Nanobody mutants against the phage XkdN-like tail assembly chaperone (TAC)

Target, phage XkdN-like tail assembly chaperone protein: MERKDMMTLLKRAVIQTLKEGFSISVYGERVPQKAKVPCFSVTVEETNQKRLLGRRRAVEAKLKVRYTGAEENDKKETAAAVADGLYEVLWLVGSAERFGARSMSHTMTEDGVDFFVTYGWQIIVEQQEALMERLEYNGEKVIGYEENEV

Starting binder, a 124-residue nanobody: QVQLQESGGGLVQPGSSLRLSCAASGFTFELYGMHWVRQAPGKGPEWVSSINSNGITTNYATSVKGRFSISRDNPSKTLYLQMNSLRPEDSAVYYCARAKKVINDTNSREYDYRGQGTQVTVSS

A model of the two together, with the target as the first chain:
Amino acid sequence: MERKDMMTLLKRAVIQTLKEGFSISVYGERVPQKAKVPCFSVTVEETNQKRLLGRRRAVEAKLKVRYTGAEENDKKETAAAVADGLYEVLWLVGSAERFGARSMSHTMTEDGVDFFVTYGWQIIVEQQEALMERLEYNGEKVIGYEENEV
Amino acid sequence: QVQLQESGGGLVQPGSSLRLSCAASGFTFELYGMHWVRQAPGKGPEWVSSINSNGITTNYATSVKGRFSISRDNPSKTLYLQMNSLRPEDSAVYYCARAKKVINDTNSREYDYRGQGTQVTVSS
Repeated sequence: MERKDMMTLLKRAVIQTLKEGFSISVYGERVPQKAKVPCFSVTVEETNQKRLLGRRRAVEAKLKVRYTGAEENDKKETAAAVADGLYEVLWLVGSAERFGARSMSHTMTEDGVDFFVTYGWQIIVEQQEALMERLEYNGEKVIGYEENEV
Repeated sequence: QVQLQESGGGLVQPGSSLRLSCAASGFTFELYGMHWVRQAPGKGPEWVSSINSNGITTNYATSVKGRFSISRDNPSKTLYLQMNSLRPEDSAVYYCARAKKVINDTNSREYDYRGQGTQVTVSS
């Protein structure tokens, strides 16, 4: 089962939200050397996990959405307008799996904006004892055949 | 500086067509939605049409729907309004205006800059 990797779903949701909210190019982790401007890029800045009760963990992902503007006389004004738009569109992303922003902030850069948004979800850590089950389950066949190759 | 300059107005008879142009400069035109707004003498501004930043989504006032067509050419930083089947009540100064927000929301008619306008007069 190629399970739904929540990080992949989140990044896709953010990228799609940017495409729908703004009409400019959106790049993921790989930005071409000759990327068209104006554009966005979306990168994972940081992730963390915190233990909850039982087998549950809280996962947080901080994403960086970088706006790089075209060279225009009002590029600072346009960058500020883009930052305002990012707060508006990124507070809730996704459709079937939805992610609400836990925090958002930005810094103005020379060429645009670095926008930061944190989302979170929970995971269940599987009890891992395939090894333990293997040893008990196959105790009798240790002698019965050579270590079969992998 | 943001600059918007309209052109293409004139005096025409009812039923005629006109095409307005708006030359934009001093800002990243392709990020902004644009509006056409008109104002007749002694009246408040009236929203006419909007277009999103890539030109795909358009919206029109009911009084002009089916007769007017908004378009844009981002490489040349130009906004257009094709006006067909003109009526005396279309007489006004027509302004192009830059949407206040850069997000795709043609339901918003807010703007932060407009041009000097071009006069359209439809005389019977």

In the starting model, the binder covered a hydrophobic patch and the acidic residues around it. In CDR3, V102 rested on target F22, A81 and V82, I103 lay against target F22, G85, E88 and V89, and N104 hydrogen-bonded to target E20, G21 and S23. Binder R98 formed salt bridges with target D74 and E77. In CDR1, L31 met target I24 and Y67, and Y32 hydrogen-bonded to target T78.

Residues are numbered sequentially along each chain, not by an antibody scheme, and belong to the binder unless marked as the target's. None of these binders was made or tested; all structures and binding effects are predictions.

D105L+R109Y appeared to impair predicted binding relative to the starting design. Neither CDR3 position had a lasting contact with the target before or after the charged side chains were replaced, so the contacts did not explain the loss. The starting design was kept.

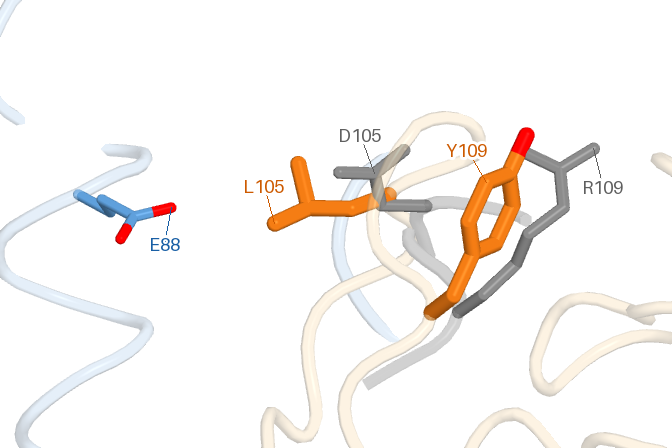
D105L+R109Y with target E88, showing old side chains in gray, new ones in orange and the target in blue. Only one of the repeated predictions is pictured each time, with dashes for its possible hydrogen bonds; a bond that most other predictions lack is treated as absent in the text.

For G26L+F27S, predicted binding was stronger than that of the starting design. Both CDR1 positions had only grazed the target loop from E72 to D74. Now L26 rested on target N73, while S27 stayed in marginal contact. Other residues gained too: T28 hydrogen-bonded to target D74, including through backbone, and framework V2 settled against the same aspartate. Removing the phenyl ring may have let CDR1 fit this polar loop better, though the two mutations were not separated. Both were carried forward.

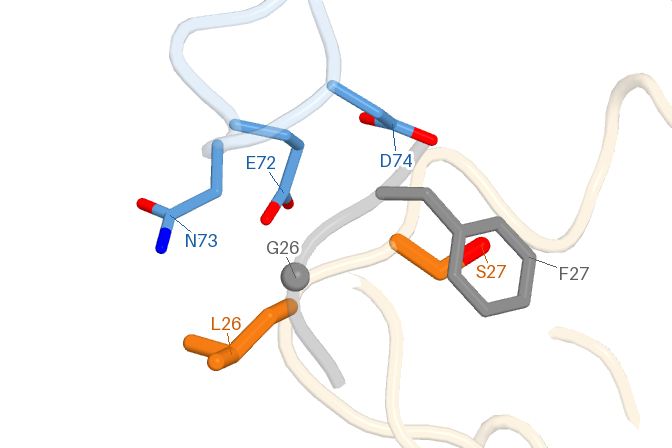
G26L+F27S with target E72, N73 and D74.

S27T+Y113F left the modelled hold on the target about as it was in the best design so far. T27 made a hydrogen bond to target D74 that serine had not, while F113, lacking the tyrosine hydroxyl, lost the bond to target E77 and most of its packing there. Elsewhere, T28, L31 and N54 picked up contacts with target P38, F22 and S23, respectively. Gains and losses may have cancelled, and the mutant was not adopted.

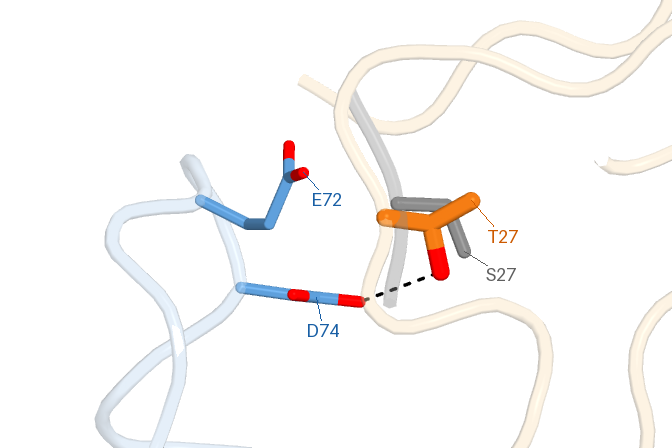
S27T with target E72 and D74.

L26V+Y113N was predicted to impair binding severely. The shorter V26 no longer reached target N73, and N113 in CDR3 kept neither the hydrogen bond nor the packing of tyrosine at target E77. S27 gained a bond to target E72, but the V2 contact and T28 backbone bond with target D74 disappeared, and L31 left target Y67. The design seemed to loosen well beyond the mutated positions, and both mutations were dropped.

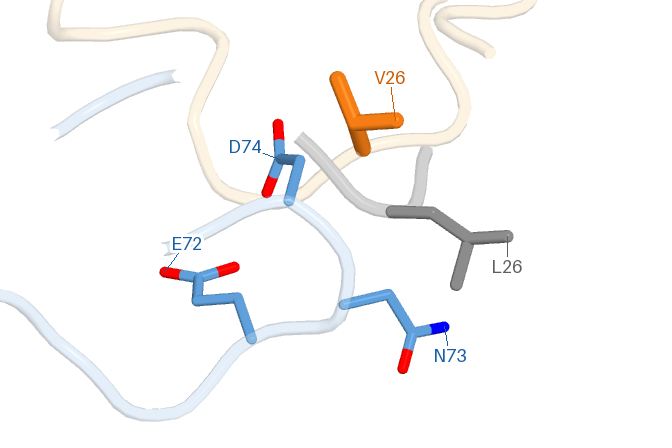
L26V with target E72, N73 and D74.

The R98Y+V102Y mutant had far weaker computed binding than the best design so far. It could not be placed reliably on the target, so its contacts were unknown. A neutral tyrosine could not replace the salt bridges from R98 to target D74 and E77, and a ring at 102 may have been too large for the space beside target F22, A81 and V82. Either could have been enough.

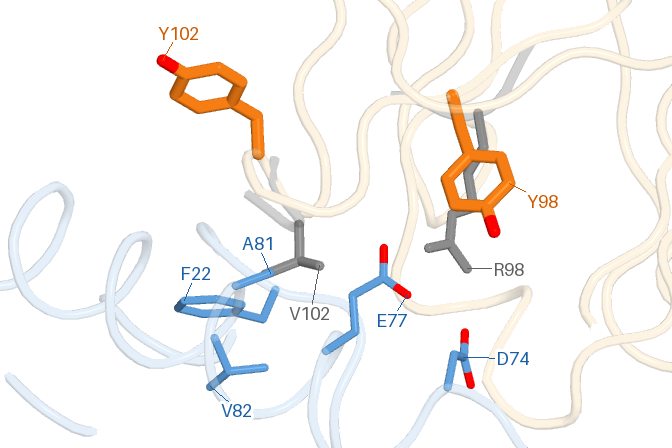
R98Y+V102Y laid onto the earlier design's pose, with target F22, D74, E77, A81 and V82.

S27F+T57I loosened the predicted hold and was not kept. The restored phenylalanine lay against target D74, which serine had only brushed, but V2 lost that residue, and T28 and Y32 lost their packing against target T78. New contacts from N54 and N104 to target S23 did not compensate. Position 57 in CDR2 had no steady contact in either form, so the ring at 27 was the likelier cause.

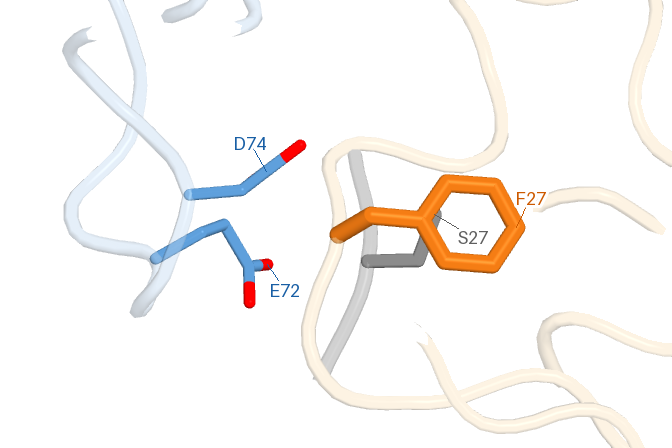
S27F with target E72 and D74.

L26G+I103L appeared to improve binding in the model. With glycine restored at 26, side-chain packing on target N73 gave way to backbone-to-backbone hydrogen bonds with target N73 and D74. Q1 added a backbone bond to target N73, and S27 bonded to target D74. In CDR3, L103 kept the contacts with target F22, G85 and E88 and also reached target V89, as isoleucine had at the start. G26 had lacked those backbone bonds beside F27, suggesting that its flexibility paid off beside a small neighbor, although leucine may share the credit. The best design so far became the start plus F27S+I103L.

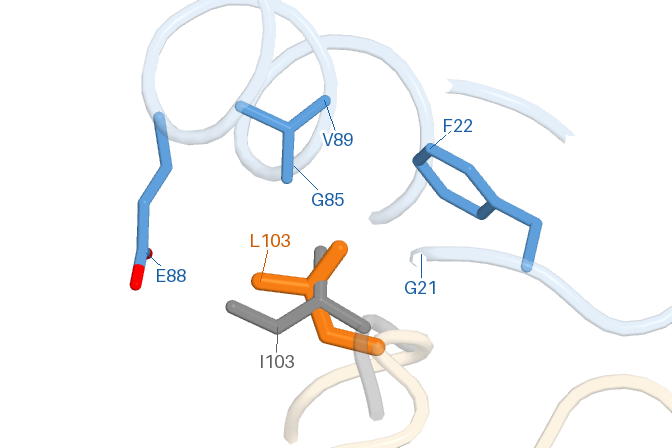
I103L with target G21, F22, G85, E88 and V89.

With S27R+Y32L, expected binding was far weaker than that of this new best design, and no dependable binding geometry emerged. S27 had hydrogen-bonded to target D74, and Y32 had both bonded to and leaned on target T78. Leucine's side chain cannot make such a bond, and arginine, though its charge suits the acidic loop, may have been too bulky.

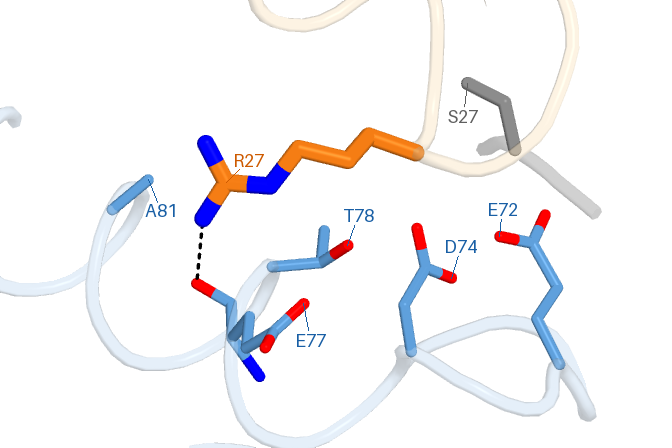
S27R with target E72, D74, E77, T78 and A81.

Y32Q+L103W left the predicted hold far looser, again without a trustworthy model of the complex. Glutamine can hydrogen-bond but lacks the ring that lay on target T78. Tryptophan may have overfilled leucine's place between target F22 and the helix at target G85, E88 and V89. The two effects could not be told apart.

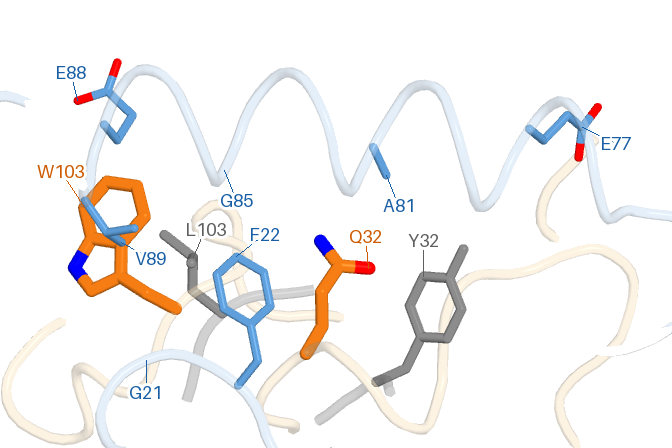
Y32Q+L103W with target residues including F22, E77, A81, G85, E88 and V89.

S27F+V102I was computed to impair binding greatly. F27 could not keep serine's hydrogen bond to target D74 and only skimmed it. V2 also came away from that aspartate, and Q1 and G26 lost their backbone bonds to target N73. I102 still touched target F22 and A81 but, despite being larger than valine, no longer met target V82. The losses along the target loop fitted the idea that a ring at 27 disturbs its neighbors.

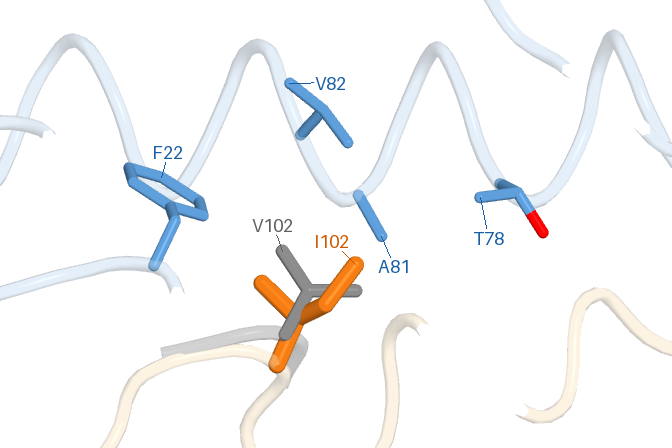
V102I with target F22, T78, A81 and V82.

For S27R+Y113W, modelled binding fell far below that of the best design so far. W113 preserved both the hydrogen bond and the packing at target E77. R27 traded serine's bond to target D74 for packing and a backbone bond at target E72, without forming a salt bridge. Meanwhile, the backbone bonds from Q1 and G26 to the target loop were lost, which pointed to arginine as the more probable cause.

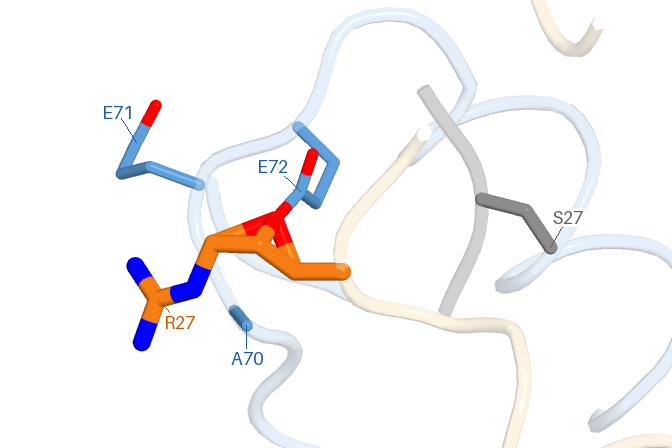
S27R with target A70, E71 and E72, the old binder laid onto the new pose.

T28N+N104P made the computed hold much looser. N28 hydrogen-bonded to target D74 and T78 but lacked threonine's packing on target P38 and its backbone bond to target D74. Proline, which has neither a backbone NH nor a polar side chain, kept none of the contacts N104 had made along target E20 to S23. S27 gained bonds to target E72 and E30 reached target I24, but Q1 and G26 lost their backbone bonds. Both CDR1 and CDR3 thus seemed less well anchored.

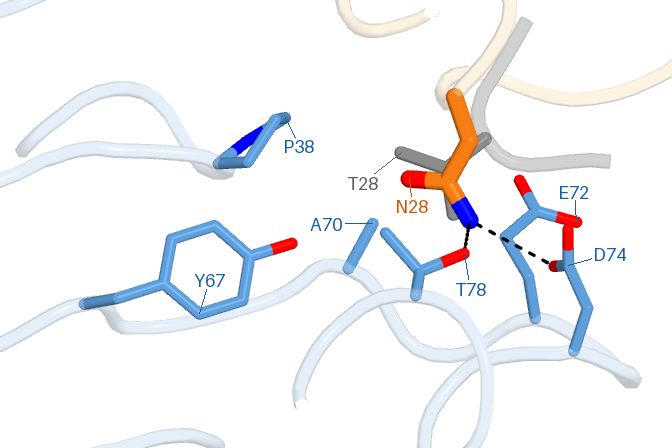
T28N with target P38, Y67, A70, E72, D74 and T78.

T28N+E30M appeared to weaken predicted binding sharply. M30 lay on target P38 just as glutamate had. N28 kept only the packing on target T78, giving up target P38 and the hydrogen bonds to target D74, and N54 lost a backbone bond to target S23. Threonine, which offers a hydroxyl and a methyl close to the backbone, probably suited this partly polar, partly nonpolar spot better.

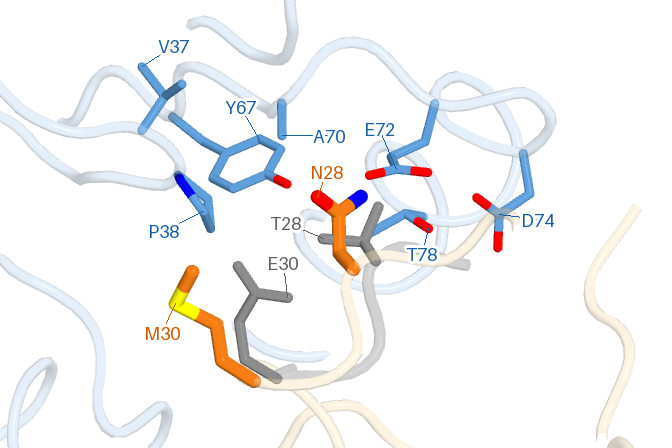
T28N+E30M with target residues including V37, P38, Y67, D74 and T78.

The T28N+V102I mutant was expected to bind far more weakly than the best design so far. N28 engaged target T78 but let go of target P38 and D74, while I102 kept target A81 and V82 and lost target F22. Q1 and G26 lost their bonds to target N73, and V2 its contact with target D74. Neither mutation was tested alone, but every mutant carrying either one fared much worse.

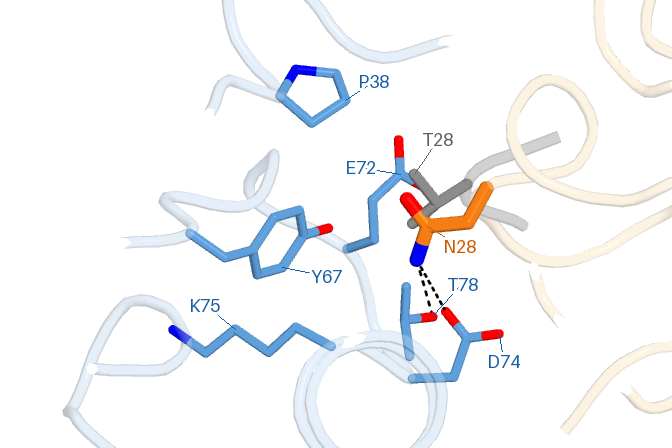
T28N with target P38, Y67, E72, D74, K75 and T78.

S53G+V102A left the predicted hold tighter, and both mutations were carried forward. G53 in CDR2 gave up serine's hydrogen bond to target S23. A102 stayed on target A81 and V82 but no longer reached target F22, and L31 gained a contact with target V82. S27 lost its bond to target D74, and L103 its contact with target V89. Smaller side chains may have let the binder settle more comfortably against the helix, but the contact changes were mostly losses and did not fully explain the gain.

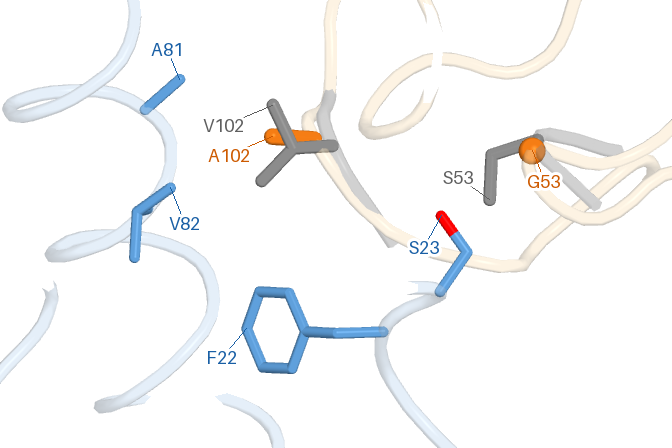
S53G+V102A with target F22, S23, A81 and V82.

G53P+N104R was predicted to impair binding heavily, and the mutant had no reliable placement. G53 had hardly met target S23, whereas N104 had fitted against target G21 and F22 and hydrogen-bonded to their backbone. A long arginine may have been unable to reproduce that close fit, and proline may have distorted CDR2.

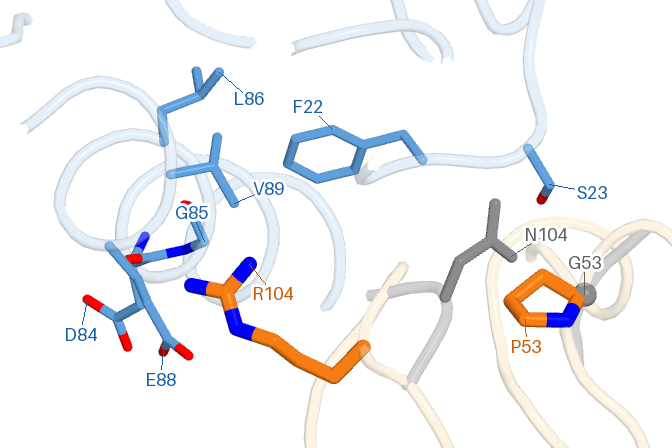
G53P+N104R laid onto the earlier design's pose, with target residues including F22, S23, D84, G85 and E88.

For Y32H+A102R, computed binding was far weaker than that of the best design so far, and the complex was too uncertain to read contacts from. Histidine may have been too short to reproduce tyrosine's bond to target T78. Arginine would have put a large, charged group where alanine's methyl had met target A81 and V82, probably a poor match in both size and polarity.

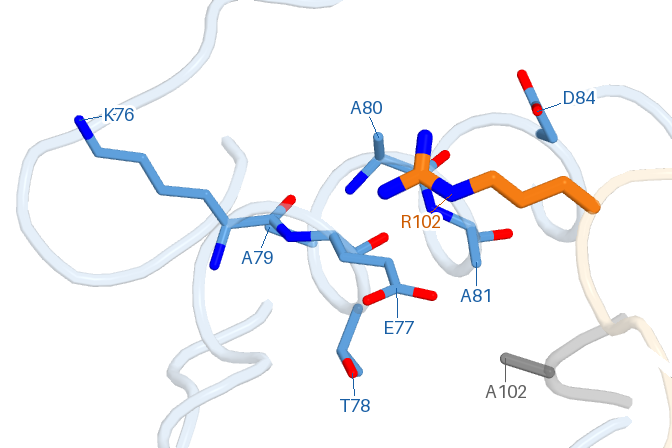
A102R laid onto the earlier design's pose, with target residues including E77, T78, A80, A81 and D84.

The best design overall was the start plus F27S+S53G+V102A+I103L. It had a confidently modelled interface and was predicted to bind far better than the starting nanobody.

Final sequence: QVQLQESGGGLVQPGSSLRLSCAASGSTFELYGMHWVRQAPGKGPEWVSSINGNGITTNYATSVKGRFSISRDNPSKTLYLQMNSLRPEDSAVYYCARAKKALNDTNSREYDYRGQGTQVTVSS

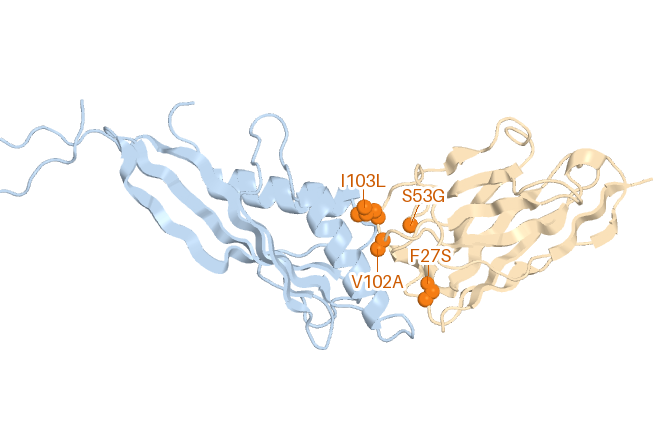
The final complex, with the target in pale blue, the binder in pale orange and side chains that differ from the start as orange spheres.

Taken together, the predictions favored a binder that lay close along the target loop from E72 to D74. That meant glycine at 26 for backbone hydrogen bonds, a small polar residue at 27 (serine, or perhaps threonine), and threonine at 28 to link target D74, T78 and P38. On the hydrophobic patch they favored modest aliphatic side chains: L31 against target I24, P38, Y67 and V82, alanine at 102 against target A81 and V82, and leucine at 103 against target F22 and G85. The hydrogen bond from position 53 was dispensable.

The favored designs also retained Y32 on target T78, N104 along the backbone of target G21 and F22, and Y113 on target E77. Salt bridges ran from R98 to target D74 and E77, from K101 to target E88, and from binder K77 to target E72, though the two lysines were never varied. Because mutations came in pairs, individual preferences remain inferences. With that limit, the predictions argued against bulky residues at 27, anything larger than valine at 102, tryptophan at 103, asparagine at 28 or 113, and replacing Y32, R98 or N104.